Engineer: Our binder covers a surface on a bacterial DUF1488 domain-containing protein, made up of a loop near the N-terminus, an acidic helix face and a little of one strand.

The target sequence is: MNQGILFPELADWQAHEQRIHFPAQQMGALVDCYISRRRLEKMTGLSLAREEDILRAFESVRFDIEDIAEKLIEEQEFAEDGAIYL

The starting minibinder is: MTTLEKIKAALEKALKASDEELASLFVELYFLMRRGYREAKERGSALGKAFFAAALTEMSKYVTTAEEYLPEVRELVREIAERFGRYLAAIQ

Predicted starting complex, target first:
């Protein structure tokens, strides 16, 4: 059986929390993953304000972000709410 | 076996796959393509990063629903196989 972690293409910006939400799927179960705008600015070297620029920046480094999230899931670094916070 | 050799073998299997096998082989290929991306990034290969990122972008549309979209997945596997062949030729 394949025990890898899948990342479908969905992502959305949560303006109140200043983070991007993206799902992962582990063994058929949904895992909510979040990356803050501040972390994304550090990764890309960009100053980000508008939603469209934030999502574009996320997509430009998405696979790198997913690799980080994958490691956190594999290490069972879930928050109390069951989510992964980068 | 190198990651590229594993990808070649996985593509060959997926191209010949029955409907019953295709979704699981597609997911296996997805994991190999992610490994390929990481290795290209570590080598600083812009060509490799571009190839793997483009493939992964298309594959992530189906990776959790491949059983529901087998015709689309077959077509995507054929397209990836053609592009992979050109990529291999380009890095020789």
């Amino acid at each position: 059986m394949n025990q890898g972690i899948l990342f479908p293409e969905l992502a959305d910006w949560q303006a109140h929390e200043q983070r991007i939400h993206f799902p992962a799927q582990q063994m058929g179960a949904l895992v909510d993953c979040y990356i803050s705008r501040r972390r994304l600015e550090k990764m890309t070297g960009l100053s980000l304000a508008r939603e469209e620029d934030i999502l574009r920046a996320f997509e430009s480094v998405r696979f790198d972000i997913e690799d980080i999230a994958e490691k956190l899931i594999e290490e069972q670094e879930f928050a109390e709410d069951g989510a992964i916070y980068l | 076996m190198t990651t590229l050799e594993k990808i070649k073998a996985a593509l060959e299997k997926a191209l010949k796959a029955s409907d019953e096998e295709l979704a699981s082989l597609f997911v296996e290929l997805y994991f190999l393509m992610r490994r390929g991306y990481r290795e290209a990034k570590e080598r600083g290969s812009a060509l490799g990063k571009a190839f793997f990122a483009a493939a992964l972008t298309e594959m992530s549309k189906y990776v959790t629903t491949a059983e529901e979209y087998l015709p689309e997945v077959r077509e995507l596997v054929r397209e990836i196989a053609e592009r992979f062949g050109r990529y291999l030729a380009a890095i020789q």

How do the two fit together?

Analyst: The binder's second helix spans the target's loop, around Leu6 and Phe7, and the helix bearing Phe63, Asp64, Asp67 and Glu70. Its third helix and the following loop reach target Phe63, Glu9, Leu6, Pro8 and Gln25. These structures and all the effects on binding come from a prediction model, with no laboratory measurement behind them.

Engineer: Each swap goes into the best binder so far, which we call the parent sequence. What happens with Phe31 to Tyr? This second-helix phenylalanine rests against target Asn2, Gly4, Ile5 and Leu6.

Analyst: Predicted binding is about the same, so the parent sequence stays. Tyrosine keeps target Leu6 and trades the other contacts for Gln3, including a hydrogen bond to its backbone. The gains and losses may cancel.

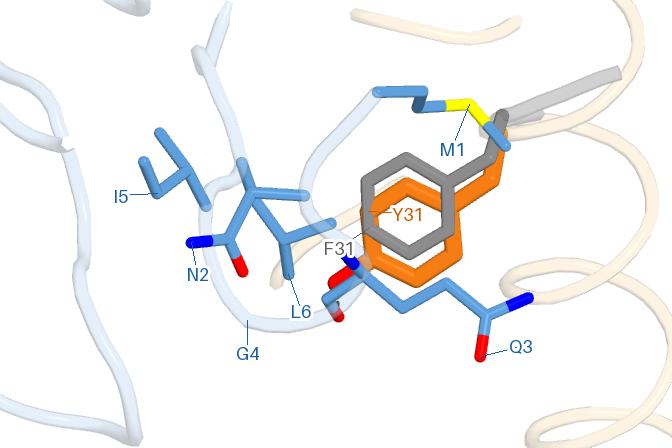
Phe31 to Tyr beside target Met1 through Leu6, with the old side chain gray, the new one orange and target residues blue. These views use one predicted model apiece and draw its polar contacts as dashes; the text counts only contacts that most of the models share.

Engineer: One turn earlier, binder Val27 only grazes target Asn2 and Leu6. How does Val27 to Gln fare?

Analyst: Predicted affinity hardly moves, and valine is retained. Glutamine settles against target Leu6, while binder Phe31 loses touch with target Asn2, which suggests little net change in packing.

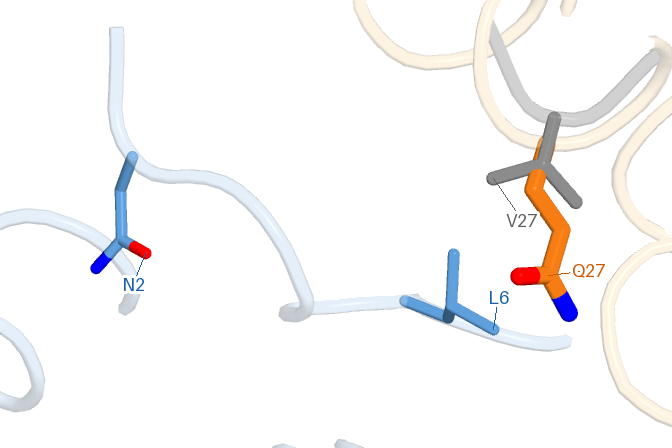
Val27 to Gln, with target Asn2 and Leu6.

Engineer: Binder Arg34, in the same helix, lies against target Phe7 and forms salt bridges with Asp67 and Glu70. What about Arg34 to Asn?

Analyst: That design is far less likely to bind, by the model, and is set aside. It cannot be placed reliably on the target, so its contacts are unknown. Asparagine is short and neutral, and presumably cannot replace arginine's reach to the acidic helix.

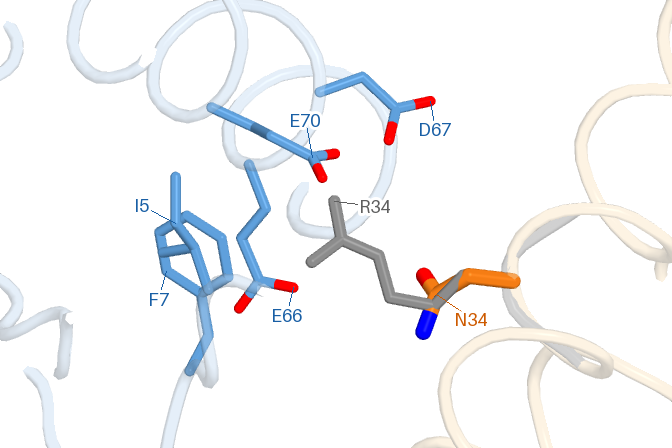
Arg34 to Asn laid onto the parent sequence's pose, with target Ile5, Phe7, Glu66, Asp67 and Glu70.

Engineer: Ser45 sits in a binder loop and has no consistent contact with the target. What does Ser45 to Asp do?

Analyst: The predicted effect is neutral, and serine stays. Aspartate finds no lasting partner either. Binder Ser60 picks up a contact with target Pro8, without evident benefit.

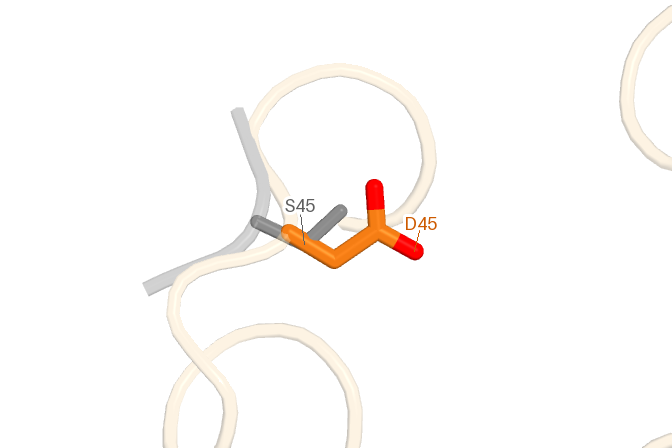
Ser45 to Asp, with no target residue near enough to draw.

Engineer: Back at binder position 31, the ring lies along target Asn2, Gly4, Ile5 and Leu6. What about Phe31 to Leu?

Analyst: Predicted binding is much stronger, and this design becomes the parent sequence. Leucine contacts target Gly4 and Leu6, and binder Val27 now rests properly against Leu6 too. A smaller, branched hydrophobic side chain may fit this loop better than the ring of phenylalanine or tyrosine, letting its neighbor close in. Leucine itself touches fewer residues, so breadth of contact is a poor guide here.

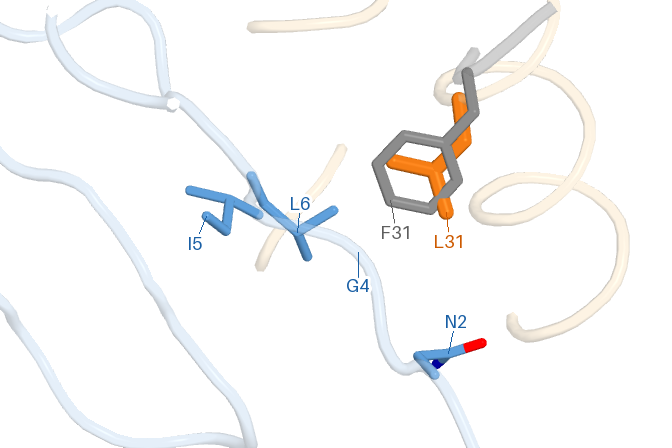
Phe31 to Leu, with target Asn2, Gly4, Ile5 and Leu6.

Engineer: With Leu31 in place, binder Val27 sits against target Asn2 and Leu6. How does Val27 to Tyr compare?

Analyst: Predicted affinity decreases sharply, so valine remains. Tyrosine only brushes those same residues. Binder Thr64 also loses target Leu6, although binder Val63 gains target Pro8. Since glutamine is tolerated here, albeit alongside Phe31, the likely trouble is the bulk of a rigid ring rather than its polar tip.

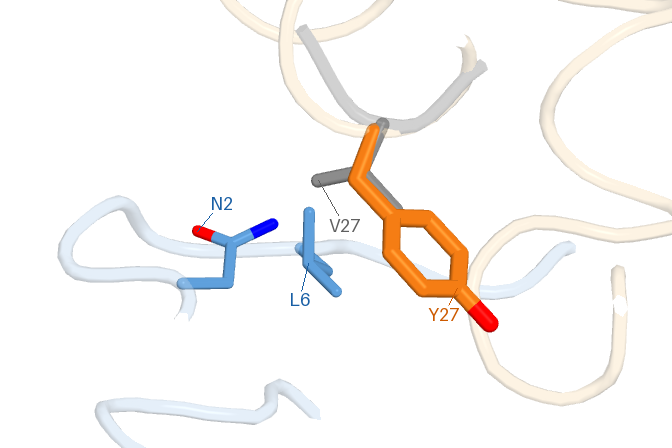
Val27 to Tyr, with target Asn2 and Leu6.

Engineer: In this parent sequence, binder Arg34 touches target Phe7 and pairs with Glu66, Asp67 and Glu70. What follows from Arg34 to Lys?

Analyst: The design is about as likely to bind, by the model, and arginine is kept. Lysine holds the salt bridge to target Glu70 and donates a hydrogen bond to the backbone of Ile5, while binder Lys41 loses its packing against target Asp64. Set beside asparagine, this suggests that a long, positive side chain matters more than the exact partners.

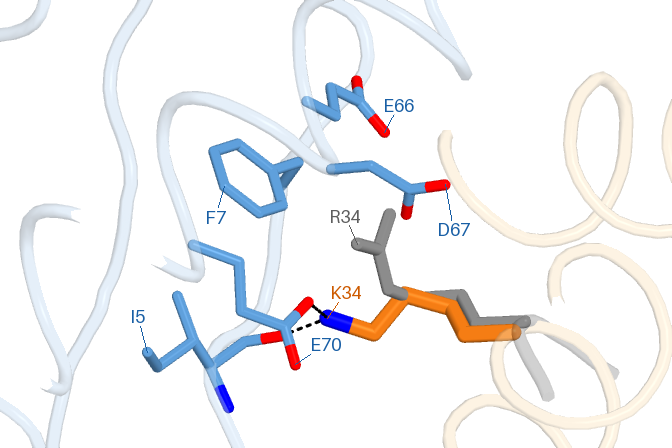
Arg34 to Lys, with target Ile5, Phe7, Glu66, Asp67 and Glu70.

Engineer: Farther along the second helix, binder Lys41 leans on target Asp64 and forms a salt bridge with it. What about Lys41 to Arg?

Analyst: This swap is expected to enhance affinity, and it joins Leu31 in the parent sequence. Arginine bridges to both Asp64 and Asp67 on the target, and binder Tyr37 gains packing against Asp64. The broad guanidinium group probably spans neighboring carboxylates more readily than lysine's amine can.

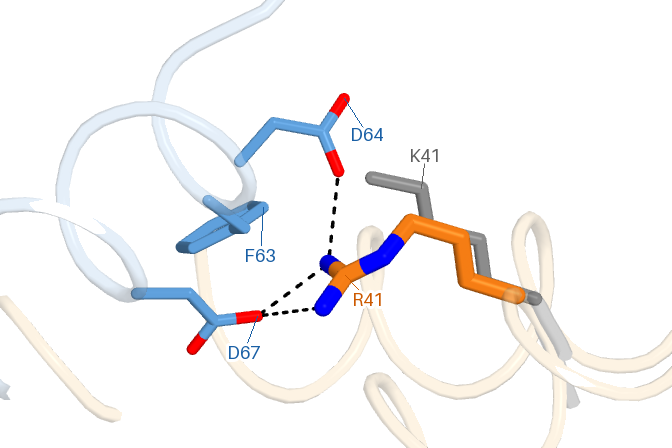
Lys41 to Arg, with target Phe63, Asp64 and Asp67.

Engineer: Binder Tyr30, also in that helix, lies on target Leu6 and hydrogen-bonds to the backbone of Phe7. What does Tyr30 to Phe give?

Analyst: The predicted effect is strongly negative, and the swap is dropped. The model finds no dependable arrangement for the complex. Only the hydroxyl is removed, which points to its hydrogen bond as an anchor that holds the binder in register with the target's loop.

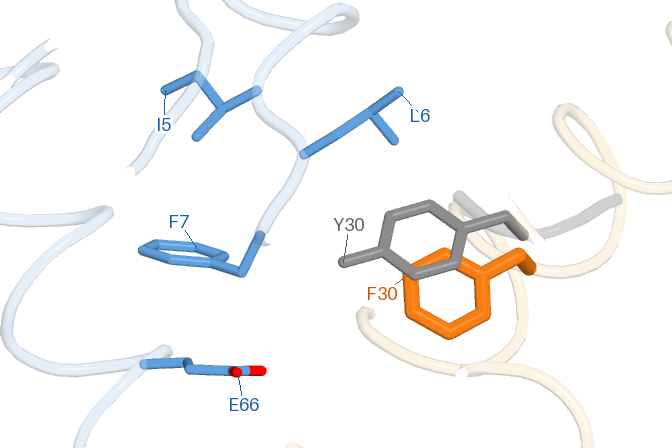
Tyr30 to Phe, with target Ile5, Leu6, Phe7 and Glu66.

Engineer: Phe84, in the binder's fourth helix, makes no regular contact with the target. And Phe84 to Tyr?

Analyst: Predicted affinity is essentially unchanged, as is the parent sequence. Tyrosine also stays off the interface, so its hydroxyl seems to have nothing on the target to engage.

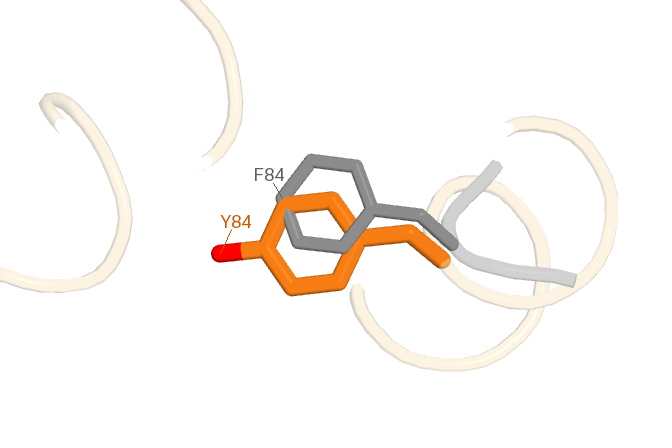
Phe84 to Tyr, with no target residue within drawing range.

Engineer: Lys49, in the binder's third helix, just skims target Asp64. How does Lys49 to Leu turn out?

Analyst: Predicted binding is weaker, so lysine stays. Leucine has no persistent target contact, but losing so faint a touch hardly explains the result. One possibility is that lysine's charge attracts the acidic helix from a distance.

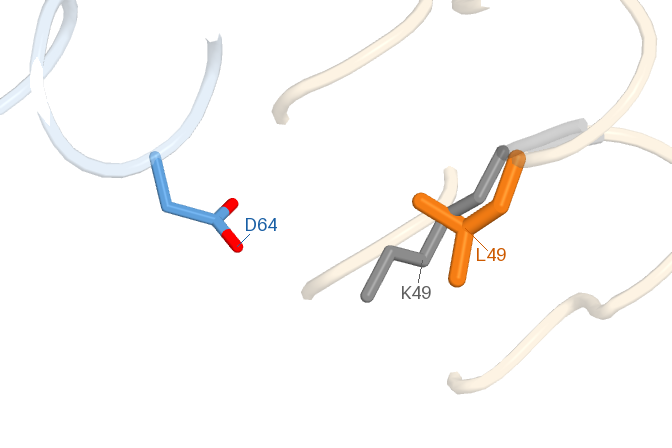
Lys49 to Leu, with target Asp64.

Engineer: Consider Arg34 to Phe. The binder's arginine currently meets target Phe7 and bridges to Asp67 and Glu70.

Analyst: That is expected to reduce affinity greatly, and it is not carried forward. No trustworthy binding pose emerges. A ring could in principle pack against target Phe7, but it cannot form salt bridges. With lysine tolerated and asparagine costly, the missing charge looks like the common cause.

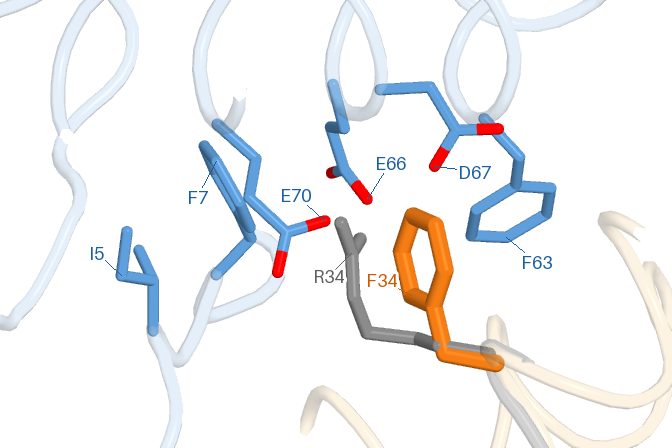
Arg34 to Phe laid onto the parent sequence's pose, with target Ile5, Phe7, Phe63, Glu66, Asp67 and Glu70.

Engineer: What about Tyr30 to Met, replacing the binder side chain that touches target Leu6 and bonds to the Phe7 backbone?

Analyst: Predicted binding is much weaker, and tyrosine keeps its place. The binder shifts, leaving methionine against the target's Ser60. Binder Tyr37 loses its packing against target Asp64, and binder Thr64 comes away from target Leu6 and Pro8. Methionine, like phenylalanine, lacks the hydroxyl, so hydrophobic character alone appears insufficient here.

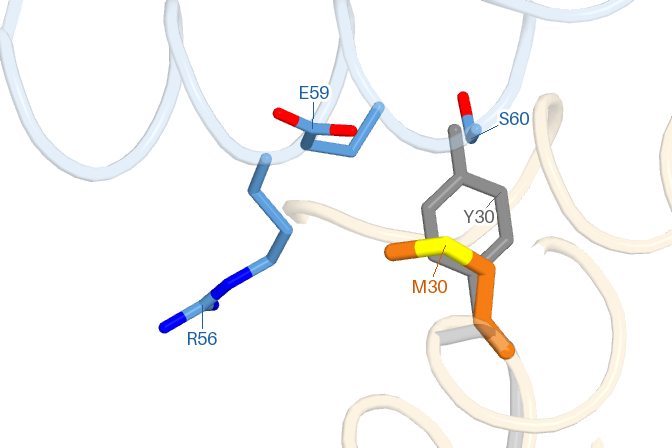
Tyr30 to Met, with the old binder laid onto the new pose beside target Arg56, Glu59 and Ser60.

Engineer: Binder Thr57, in the third helix, makes glancing contact with target Phe63. What is the effect of Thr57 to Trp?

Analyst: Predicted affinity stays about level, so threonine remains. Tryptophan spreads over target Glu59, Arg62 and Phe63. The contacts do not explain why this added packing brings no gain.

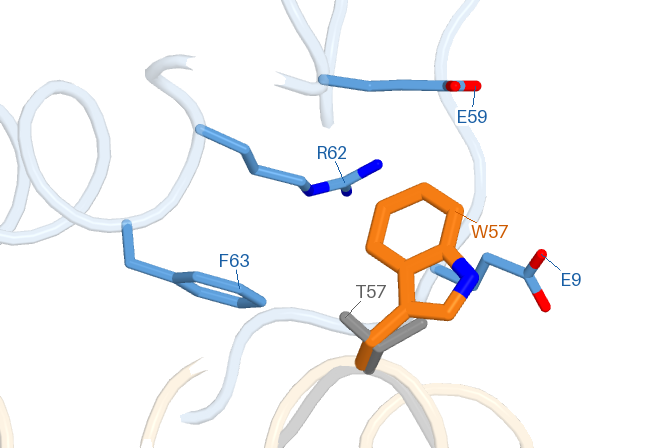
Thr57 to Trp, with target Glu9, Glu59, Arg62 and Phe63.

Engineer: Binder Arg38, in the second helix, forms salt bridges with target Asp67 and Glu70. How about Arg38 to Val?

Analyst: By the model, this design is much less likely to bind, and the parent sequence stands. Valine scarcely reaches target Asp67. Elsewhere, binder Arg34 loses its bridge to Asp67, and binder Leu31 and Tyr37 lose packing against target Gly4 and Asp64, respectively. A short, uncharged side chain here seems to loosen the whole helix's hold.

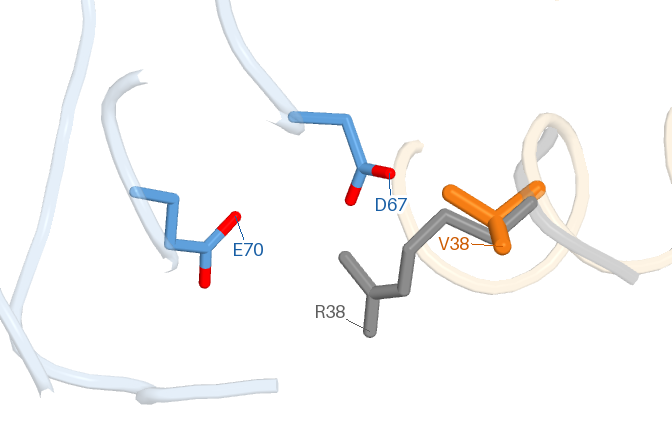
Arg38 to Val, with target Asp67 and Glu70.

Engineer: And Arg38 to Lys, starting from those same bridges to target Asp67 and Glu70?

Analyst: There is little change in predicted binding, and arginine stays. Lysine pairs with target Glu70 and rests against Asp67, where binder Arg41 also gains packing. Unlike valine, it preserves charge and most of the reach, which is probably enough.

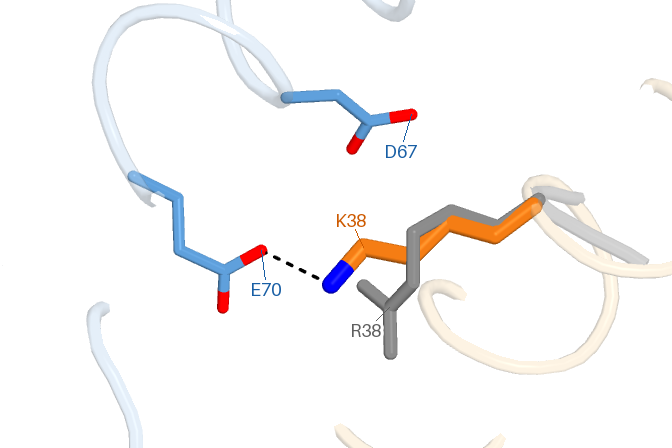
Arg38 to Lys, with target Asp67 and Glu70.

Engineer: Which design comes out best overall?

Analyst: The one carrying Phe31 to Leu and Lys41 to Arg. Its predicted binding is much stronger than the starting binder's, and its interface is modelled with confidence.

Its sequence is: MTTLEKIKAALEKALKASDEELASLFVELYLLMRRGYREARERGSALGKAFFAAALTEMSKYVTTAEEYLPEVRELVREIAERFGRYLAAIQ

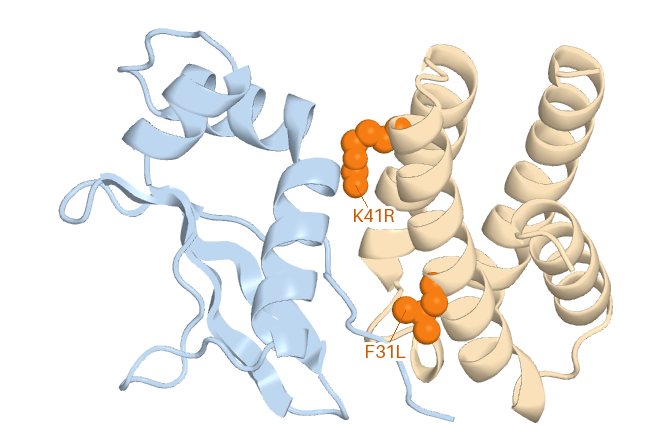
The whole final complex, with the target pale blue, the binder pale orange and the changed side chains, Leu31 and Arg41, as orange spheres.

Engineer: So what does this target want from a binder?

Analyst: The predictions favor a helix that offers close packing to the target's loop and positive charge to its acidic helix. Facing the loop, that means binder Tyr30, whose hydroxyl bonds to the target's Phe7 backbone, with Leu31 and a modest side chain such as Val27 around target Leu6. Facing target Asp64, Asp67 and Glu70, it means arginine or lysine at binder positions 34 and 38, and preferably arginine at 41. Lysine also does better than leucine at 49.

Binder Tyr37, Ala53 and Leu56 cover target Phe63, while binder Ser60, Lys61, Val63 and Thr64 line the target's loop, though no swap tests their preferences. The predictions argue against losing the hydroxyl at binder position 30, putting a bulky ring at 27, choosing a ring over leucine at 31, or removing the charge at 34 or 38. Extra contact at 57 and swaps off the interface at 45 and 84 bring no predicted gain.